The target is a YCII-related domain-containing protein from Actinomycetes: MKYLLLAYTSANTWTEEDVSAEEVQRICDFYAQFEKELTESGEWVGSEGLADPSHTRTVRKVGGAPVATDGPYVEAKETLVSFSIVDVASYDRAVEIAARVVDFTGETIEVRPVMQVDFGGDD

The starting nanobody, numbered sequentially along its chain: EVKLVESGGGLVQPGGSLRLSCAASGSTVIPSMMGWYRQTPGKQRDLVADISSSGIALYGDSVKGRFTISRDNTKNTVYLQMNSLKPEDTAVYYCYGKLRSGVKYWGQGTQVTVSS

Co-folded model of the target and the binder:
């Protein structure tokens, strides 16, 4: 079953820090091993990082019509920075995978089941 | 050693073209976002173009329609085709990569000068 892992970080710490080349290397090494292990176990579906929050636009119905405004729908101190999808045997396994990332990065991860509807594949 | 290496900058006349390249090396992990910012002296860096690992591109308003970003994930390299260059495009162009954690890292920059 597929699970969506939504990663959040504090807006105050996202954009302000100079990150050393050594810290960048450490982060890259972690994700390289993490993705390799999950790919080999067949649990990795993929991930994407998101553009800076300044690129967010919100579309909502106002006065019976769709209206686009700049910025996120809800102001929050934590910002969605990436998402991942894993395909695992249980919710507990999805949480375990998320915990590895949380332990390393200190980010907060929301884990949510993806309700399966396969429009493009064989049954 | 994780690095970003820019190339392709230089001097060009107004209306001319340049193609920038940026290669990410030192890791098998593909940055979730790669792109270009530019900076003139005394000002903050301005977004030029971003591209995701899946090929979704975003452009700054001042370059939209003139610049095209593309990405080759097999080489971990991003390209910026800059057409119809104007004097106001003169800046240091910085490649950047963004990791899934939101952490950004930067190249050393390449100078682009548009002068008549």
């Amino acid at each position: 079953m597929k699970y969506l892992l939504l990663a959040y970080t504090s807006a105050n710490t996202w954009t302000e820090e100079d990150v050393s080349a050594e810290e960048v290397q450490r982060i890259c090494d972690f994700y390289a091993q993490f993705e390799k292990e999950l790919t080999e176990s067949g649990e990795w579906v993929g991930s994407e990082g998101l553009a800076d929050p300044s690129h967010t636009r919100t579309v909502r119905k106002v006065g019976g019509a769709p209206v686009a405004t700049d910025g996120p729908y809800v102001e929050a101190k934590e910002t969605l920075v990436s998402f991942s999808i894993v395909d695992v045997a249980s919710y507990d396994r999805a949480v375990e995978i998320a915990a590895r990332v949380v332990d390393f990065t200190g980010e907060t991860i929301e884990v949510r089941p993806v309700m399966q509807v396969d429009f493009g594949g064989d049954d | 050693e994780v690095k970003l290496v820019e190339s392709g900058g230089g001097l060009v006349q107004p209306g001319g073209s340049l193609r920038l390249s940026c290669a990410a090396s030192g890791s098998t992990v593909i940055p979730s976002m790669m792109g270009w910012y530019r900076q003139t002296p005394g000002k903050q860096r301005d977004l030029v173009a971003d591209i995701s690992s899946s090929g979704i591109a975003l452009y700054g308003d001042s370059v939209k329609g003139r610049f095209t970003i593309s990405r080759d994930n097999t080489k971990n390299t991003v390209y910026l085709q800059m057409n119809s260059l104007k004097p106001e495009d003169t800046a240091v162009y910085y490649c950047y990569g963004k990791l899934r954690s939101g952490v950004k890292y930067w190249g050393q920059g390449t100078q682009v000068t548009v002068s008549s």

Every structure and outcome here is a computed view of the interface, not a lab measurement.

It would seem that T28->F, in CDR1, leaves predicted affinity lower than that of the starting design, our initial baseline. The threonine only grazes the target's A32, and with phenylalanine the complex can no longer be modelled with confidence. There may be too little room for a large ring beside this helix, so T28 stays.

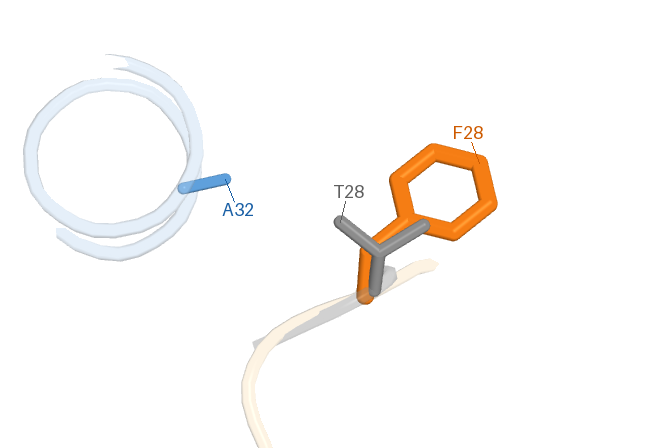
T28->F beside target A32, with the old side chain in gray, the new one in orange and the target in blue. Throughout, dashed lines are the polar contacts of just the one model drawn; the description keeps to bonds found in a majority of the models.

Next evaluated is G26->S/K98->Q/R100->Y/G102->N, which is predicted to bind more weakly than the baseline. In the baseline's CDR3, K98 forms a salt bridge with target D52 and R100 forms one with target E35, while G102 lies lightly against target W14, V81 and E107. In CDR1, the backbone of G26 hydrogen-bonds to target Q25. The variant removes both positive charges and two flexible glycines, and it has no reliable pose. Any of the four mutations could be responsible.

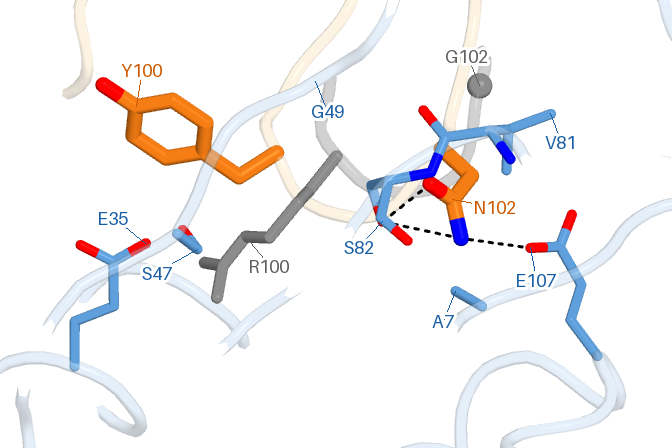
R100->Y and G102->N among target residues including E35, S47, V81, S82 and E107.

V29->Y is expected to improve binding. This CDR1 valine rests against Y31 and A32 on a target helix. Tyrosine keeps both contacts and extends to target C28 and E35, so the likely benefit is that its ring covers more of the helix face. Elsewhere, binder S101 gains contact with target E107, while binder M33 and V103 lose target A51 and I27, respectively. Y29 joins the baseline.

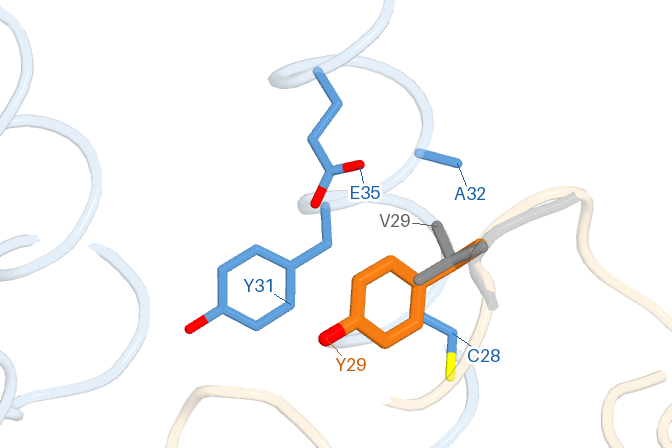
V29->Y with target C28, Y31, A32 and E35.

Y105->L appears to leave modelled affinity lower. At this position near the end of CDR3, tyrosine and leucine both lie against target V24, so the contacts don't explain the loss. A flat ring may cover the valine better than a branched side chain does. The baseline keeps Y105.

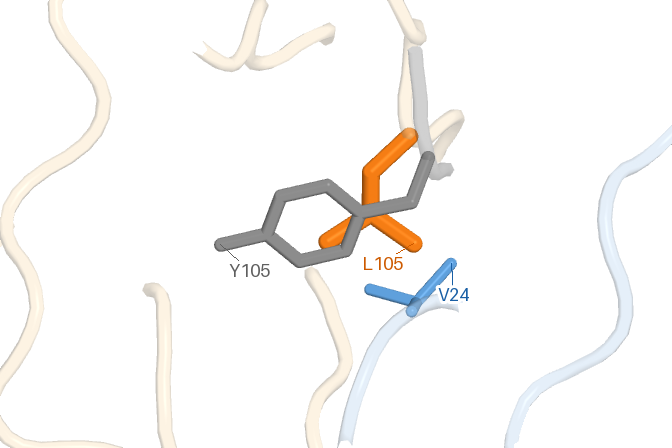
Y105->L next to target V24.

With M33->R, the nanobody is computed to bind more strongly than the baseline. The CDR1 methionine touches target G49, whereas arginine runs along target G49, L50 and A51 and hydrogen-bonds to the G49 backbone. A long side chain ending in hydrogen-bond donors plausibly suits this stretch, where glycine leaves the main chain accessible. Binder S101 also gains packing and a backbone hydrogen bond with target Y31. R33 is carried forward.

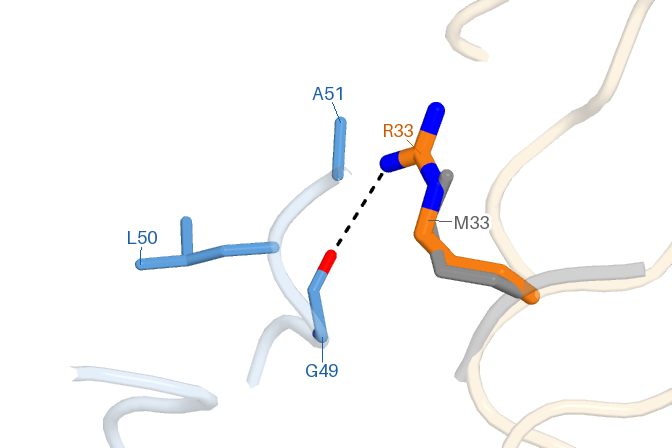
M33->R with target G49, L50 and A51.

Y29->T/S32->T/S101->D/Y105->S is expected to weaken binding greatly, and it yields no trustworthy pose. It removes the binder's rings from target C28, Y31, A32 and E35 at one spot and from target V24 at another. It also puts an acid at binder position 101, beside target E107, where repulsion is plausible. Binder S32 has only a glancing contact with target G49 to lose. These effects can't be separated, and none of the mutations is kept.

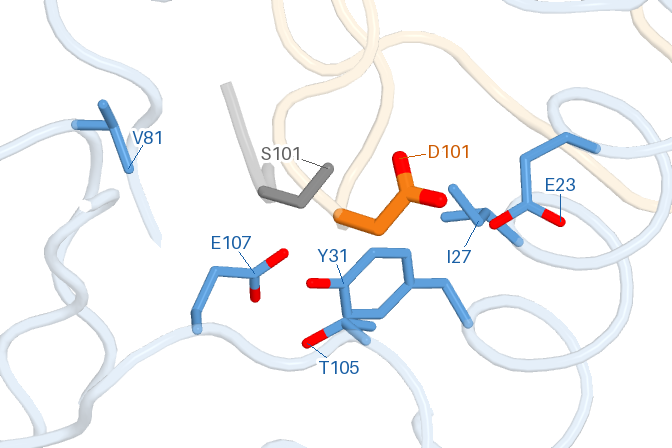
S101->D laid onto the earlier design's pose, near target residues including I27, Y31, T105 and E107.

It would seem that R33->L/R100->L/G102->N/V103->I lowers predicted affinity. Binder L33 still meets target G49 and L50, but gives up A51 and the backbone hydrogen bond. Binder L100 loses arginine's salt bridge to target E35, and the bridge from binder K98 to target D52 also disappears. There is new packing, with N102 against target T9, W14 and V81, and I103 adding target W14 and I27 to its V19 contact. That apparently doesn't make up for the losses, and the baseline stands.

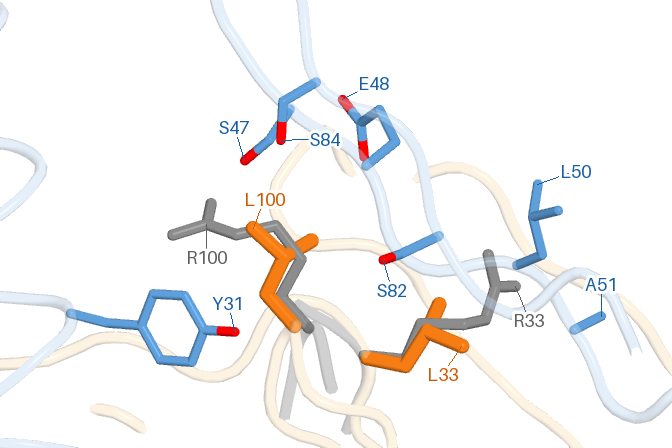
R100->L and R33->L with target residues including Y31, S47, L50, A51 and S82.

Evaluated alone, R100->L gives a binder predicted to bind more strongly than the baseline. Arginine lies across target Y31, E35, W44, S47 and S82, with a salt bridge to E35 and a hydrogen bond to S47. Leucine retains just the packing against Y31, S47 and S82 and the backbone hydrogen bond to S82, while binder V103 regains target I27.

One reading is that arginine's polar bonds don't repay the cost of pulling its charge out of water, so a compact hydrophobic group serves better. This also suggests that the previous variant suffers from its other mutations or from their combination. L100 enters the baseline.

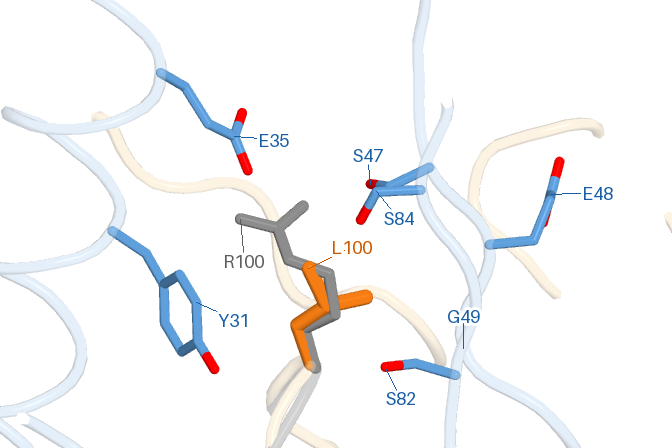
R100->L with target residues including Y31, E35, S47 and S82.

R33->D is expected to weaken binding severely. Aspartate only brushes target G49 and L50, losing arginine's packing and its hydrogen bond to the G49 backbone, and binder S101 stops packing against target Y31. Aspartate is short and cannot donate that bond from its side chain. Its charge may also be unwelcome along a target segment bounded by E48 and D52. R33 stays.

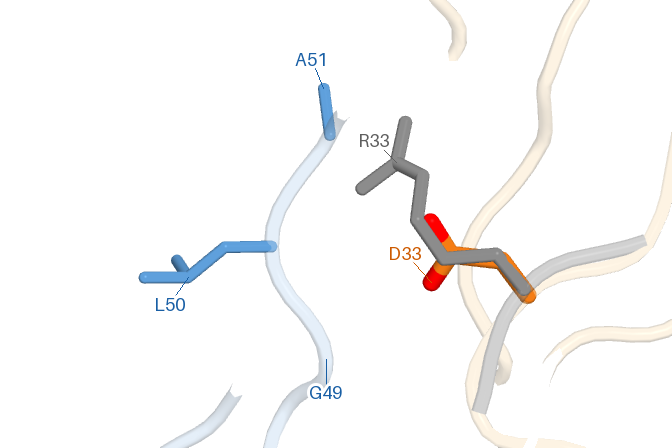
R33->D with target G49, L50 and A51.

S101->M seems to leave computed affinity about where it is. Methionine preserves this CDR3 position's packing and backbone hydrogen bond with target Y31, and also reaches target I27 and T105. The extra contact brings no clear gain, perhaps because the backbone bond, which either residue can make, matters more. The baseline keeps serine.

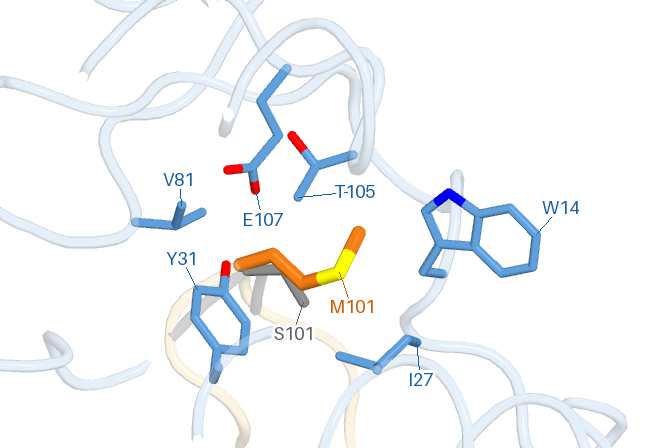
S101->M with target residues including I27, Y31 and T105.

The K98->Y variant is predicted to bind far more weakly than the baseline. Lysine hydrogen-bonds to the backbone of target L50 and pairs with target D52. Tyrosine bonds to the backbones of target L50 and V81 and rests on G49, but it cannot form a salt bridge. Two other hydrogen bonds go as well, from binder R33 to target G49 and from binder Y37 to target D52. The ring probably disturbs its neighbours while removing a charge that suits this acidic region, so it isn't kept.

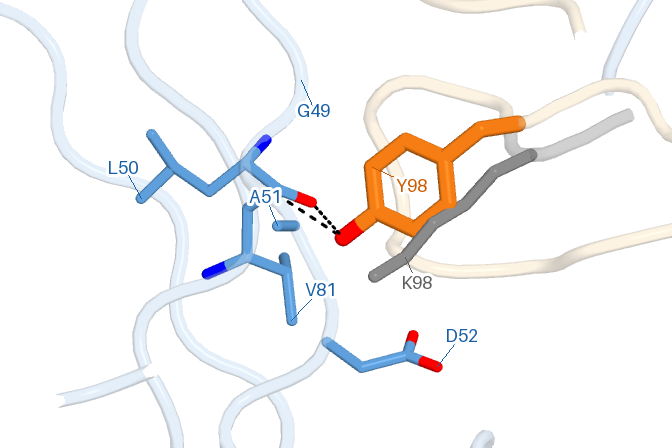
K98->Y with target G49, L50, A51, D52 and V81.

R33->V is expected to weaken binding by a wide margin. Valine contacts only target G49, without the backbone hydrogen bond or the reach to L50 and A51. Since a neutral residue fares so poorly, charge repulsion is unlikely to be the whole explanation for aspartate. Arginine's length and donor-rich tip together would account for its lead over methionine, aspartate and valine, and it remains in the baseline.

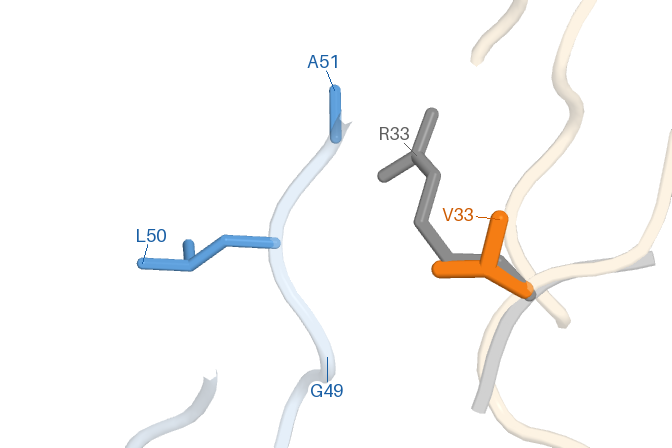
R33->V with target G49, L50 and A51.

It would seem that S32->T/L58->K/K98->T/G102->L leaves predicted affinity much lower. No dependable pose emerges, so only the baseline's contacts offer clues. L58 in CDR2 leans on target H55, K98 engages target L50 and D52, and S32 skims target G49. Binder G102 sits close to target W14, V81 and E107, where leucine might be crowded. Lost charge pairing and added bulk are both plausible causes, and the whole set is dropped.

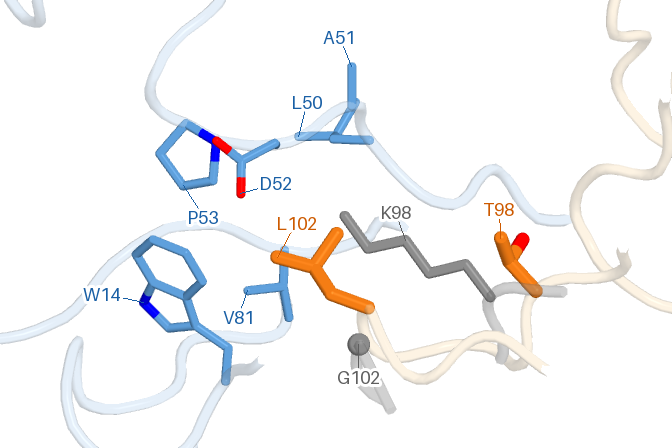
G102->L and K98->T with target residues including W14, L50, D52 and V81.

On evaluation, S27->R/Y29->Q/L99->F/Y105->R is modelled as binding far more weakly than the baseline, again without a confident placement. All four positions face the same helical stretch of the target. Binder S27 skims C28, D29 and A32, binder Y29 covers C28, Y31 and A32, binder L99 meets I27 and C28, and binder Y105 meets V24. Trading two rings for polar side chains while enlarging the other two residues probably spoils this largely hydrophobic fit, though no single mutation can be blamed. The baseline is unchanged.

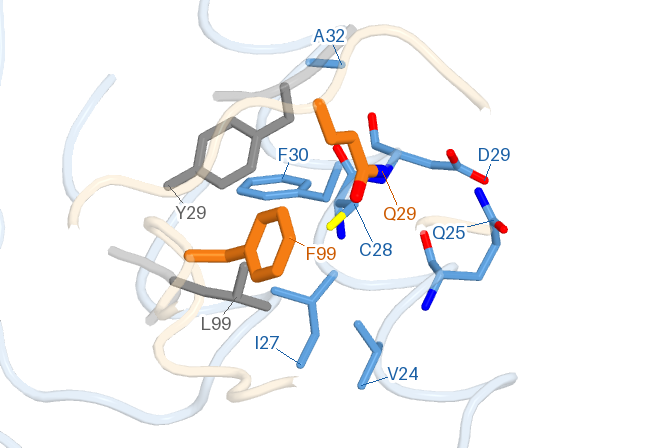
Y29->Q and L99->F laid onto the earlier design's pose, with target residues including V24, I27, C28 and A32.

S32->A/I56->T/K98->R/S101->N is expected to improve binding. Binder A32 just grazes target G49, as serine does, and position 56 in CDR2 has no steady target contact either way. Binder N101 preserves the interactions with target Y31 and adds T105.

The larger change is at position 98, where arginine leaves target L50 and D52 to lie against target W14 and hydrogen-bond to its backbone. Binder K104 switches its salt bridge from target D52 to E17. In the binder's framework, W106 gains a hydrogen bond to E17 and Y37 loses its bond to D52. Target D52 therefore looks dispensable when the W14 and E17 region is engaged instead, although no mutation is isolated here. All four are carried forward.

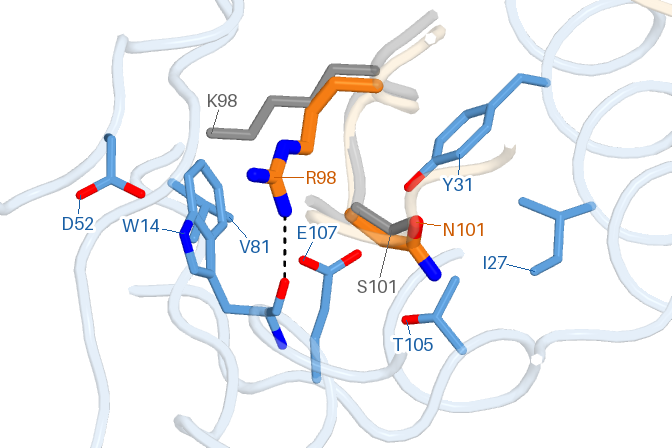
S101->N and K98->R with target residues including W14, Y31, D52 and T105.

G26->Y/A32->L/S53->D/S54->R appears to leave computed affinity far lower. Binder Y26 trades glycine's backbone hydrogen bond to target Q25 for packing against Q25 and C28 and a bond to D29, while binder L32 settles on target G49. In CDR2, R54 turns a hydrogen bond with target E48 into a salt bridge, but D53 brings a negative charge close to that same glutamate.

The rest of the interface shifts too. Binder R98 moves its hydrogen bond from the backbone of target W14 to that of L50, binder V2 loses target C28, and binder R33 loses target L50. Repulsion and displacement by bulkier residues may outweigh the new contacts, and the variant is set aside.

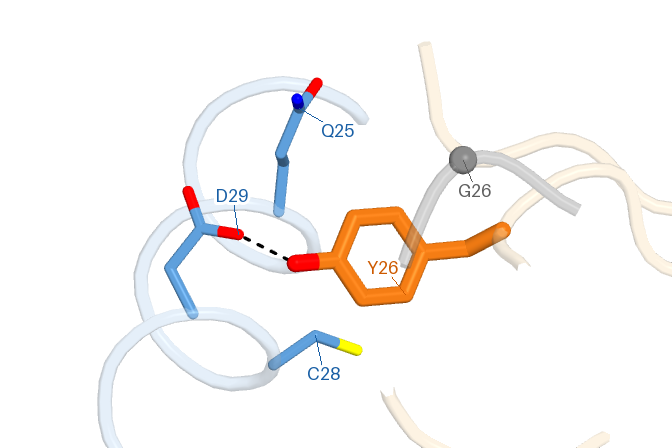
G26->Y with target Q25, C28 and D29.

The best design overall carries V29->Y/S32->A/M33->R/I56->T/K98->R/R100->L/S101->N, has a confidently modelled interface, and is predicted to bind far better than the start: EVKLVESGGGLVQPGGSLRLSCAASGSTYIPARMGWYRQTPGKQRDLVADISSSGTALYGDSVKGRFTISRDNTKNTVYLQMNSLKPEDTAVYYCYGRLLNGVKYWGQGTQVTVSS

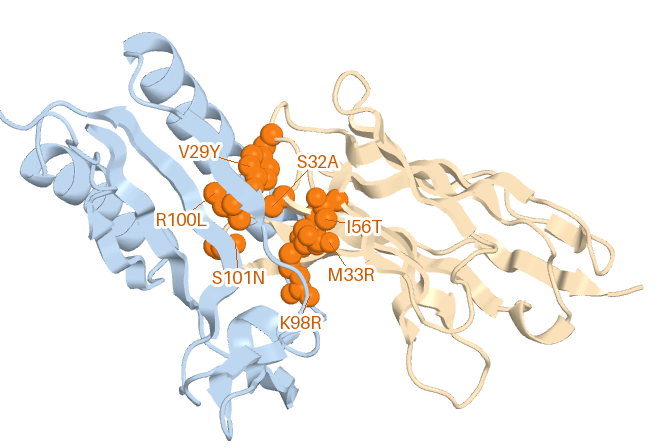
The whole final complex, with the target in pale blue, the binder in pale orange and the side chains that differ from the start as orange spheres.

The predictions favor a binder that covers the target's helical face from V24 to A32 with aromatic and hydrophobic side chains, namely tyrosines at 29 and 105 supported by V2, L99 and V103. They prefer leucine to arginine at 100, against target Y31, S47 and S82, and they want arginine at 33 to span target G49 to A51 and bond to the backbone. Positive residues at 98 and 104 appear to suit either the target's D52 region or, as in the best design, its W14 and E17 region. Position 101 accepts several neutral side chains that preserve its backbone bond to target Y31.

The predictions disfavor short side chains at binder position 33, phenylalanine at 28, tyrosine at 98 and loss of the ring at 105. Less certainly, since the evidence comes from combined mutations, they also argue against acids near target E48 or E107 and against replacing the binder's glycines at 26 and 102.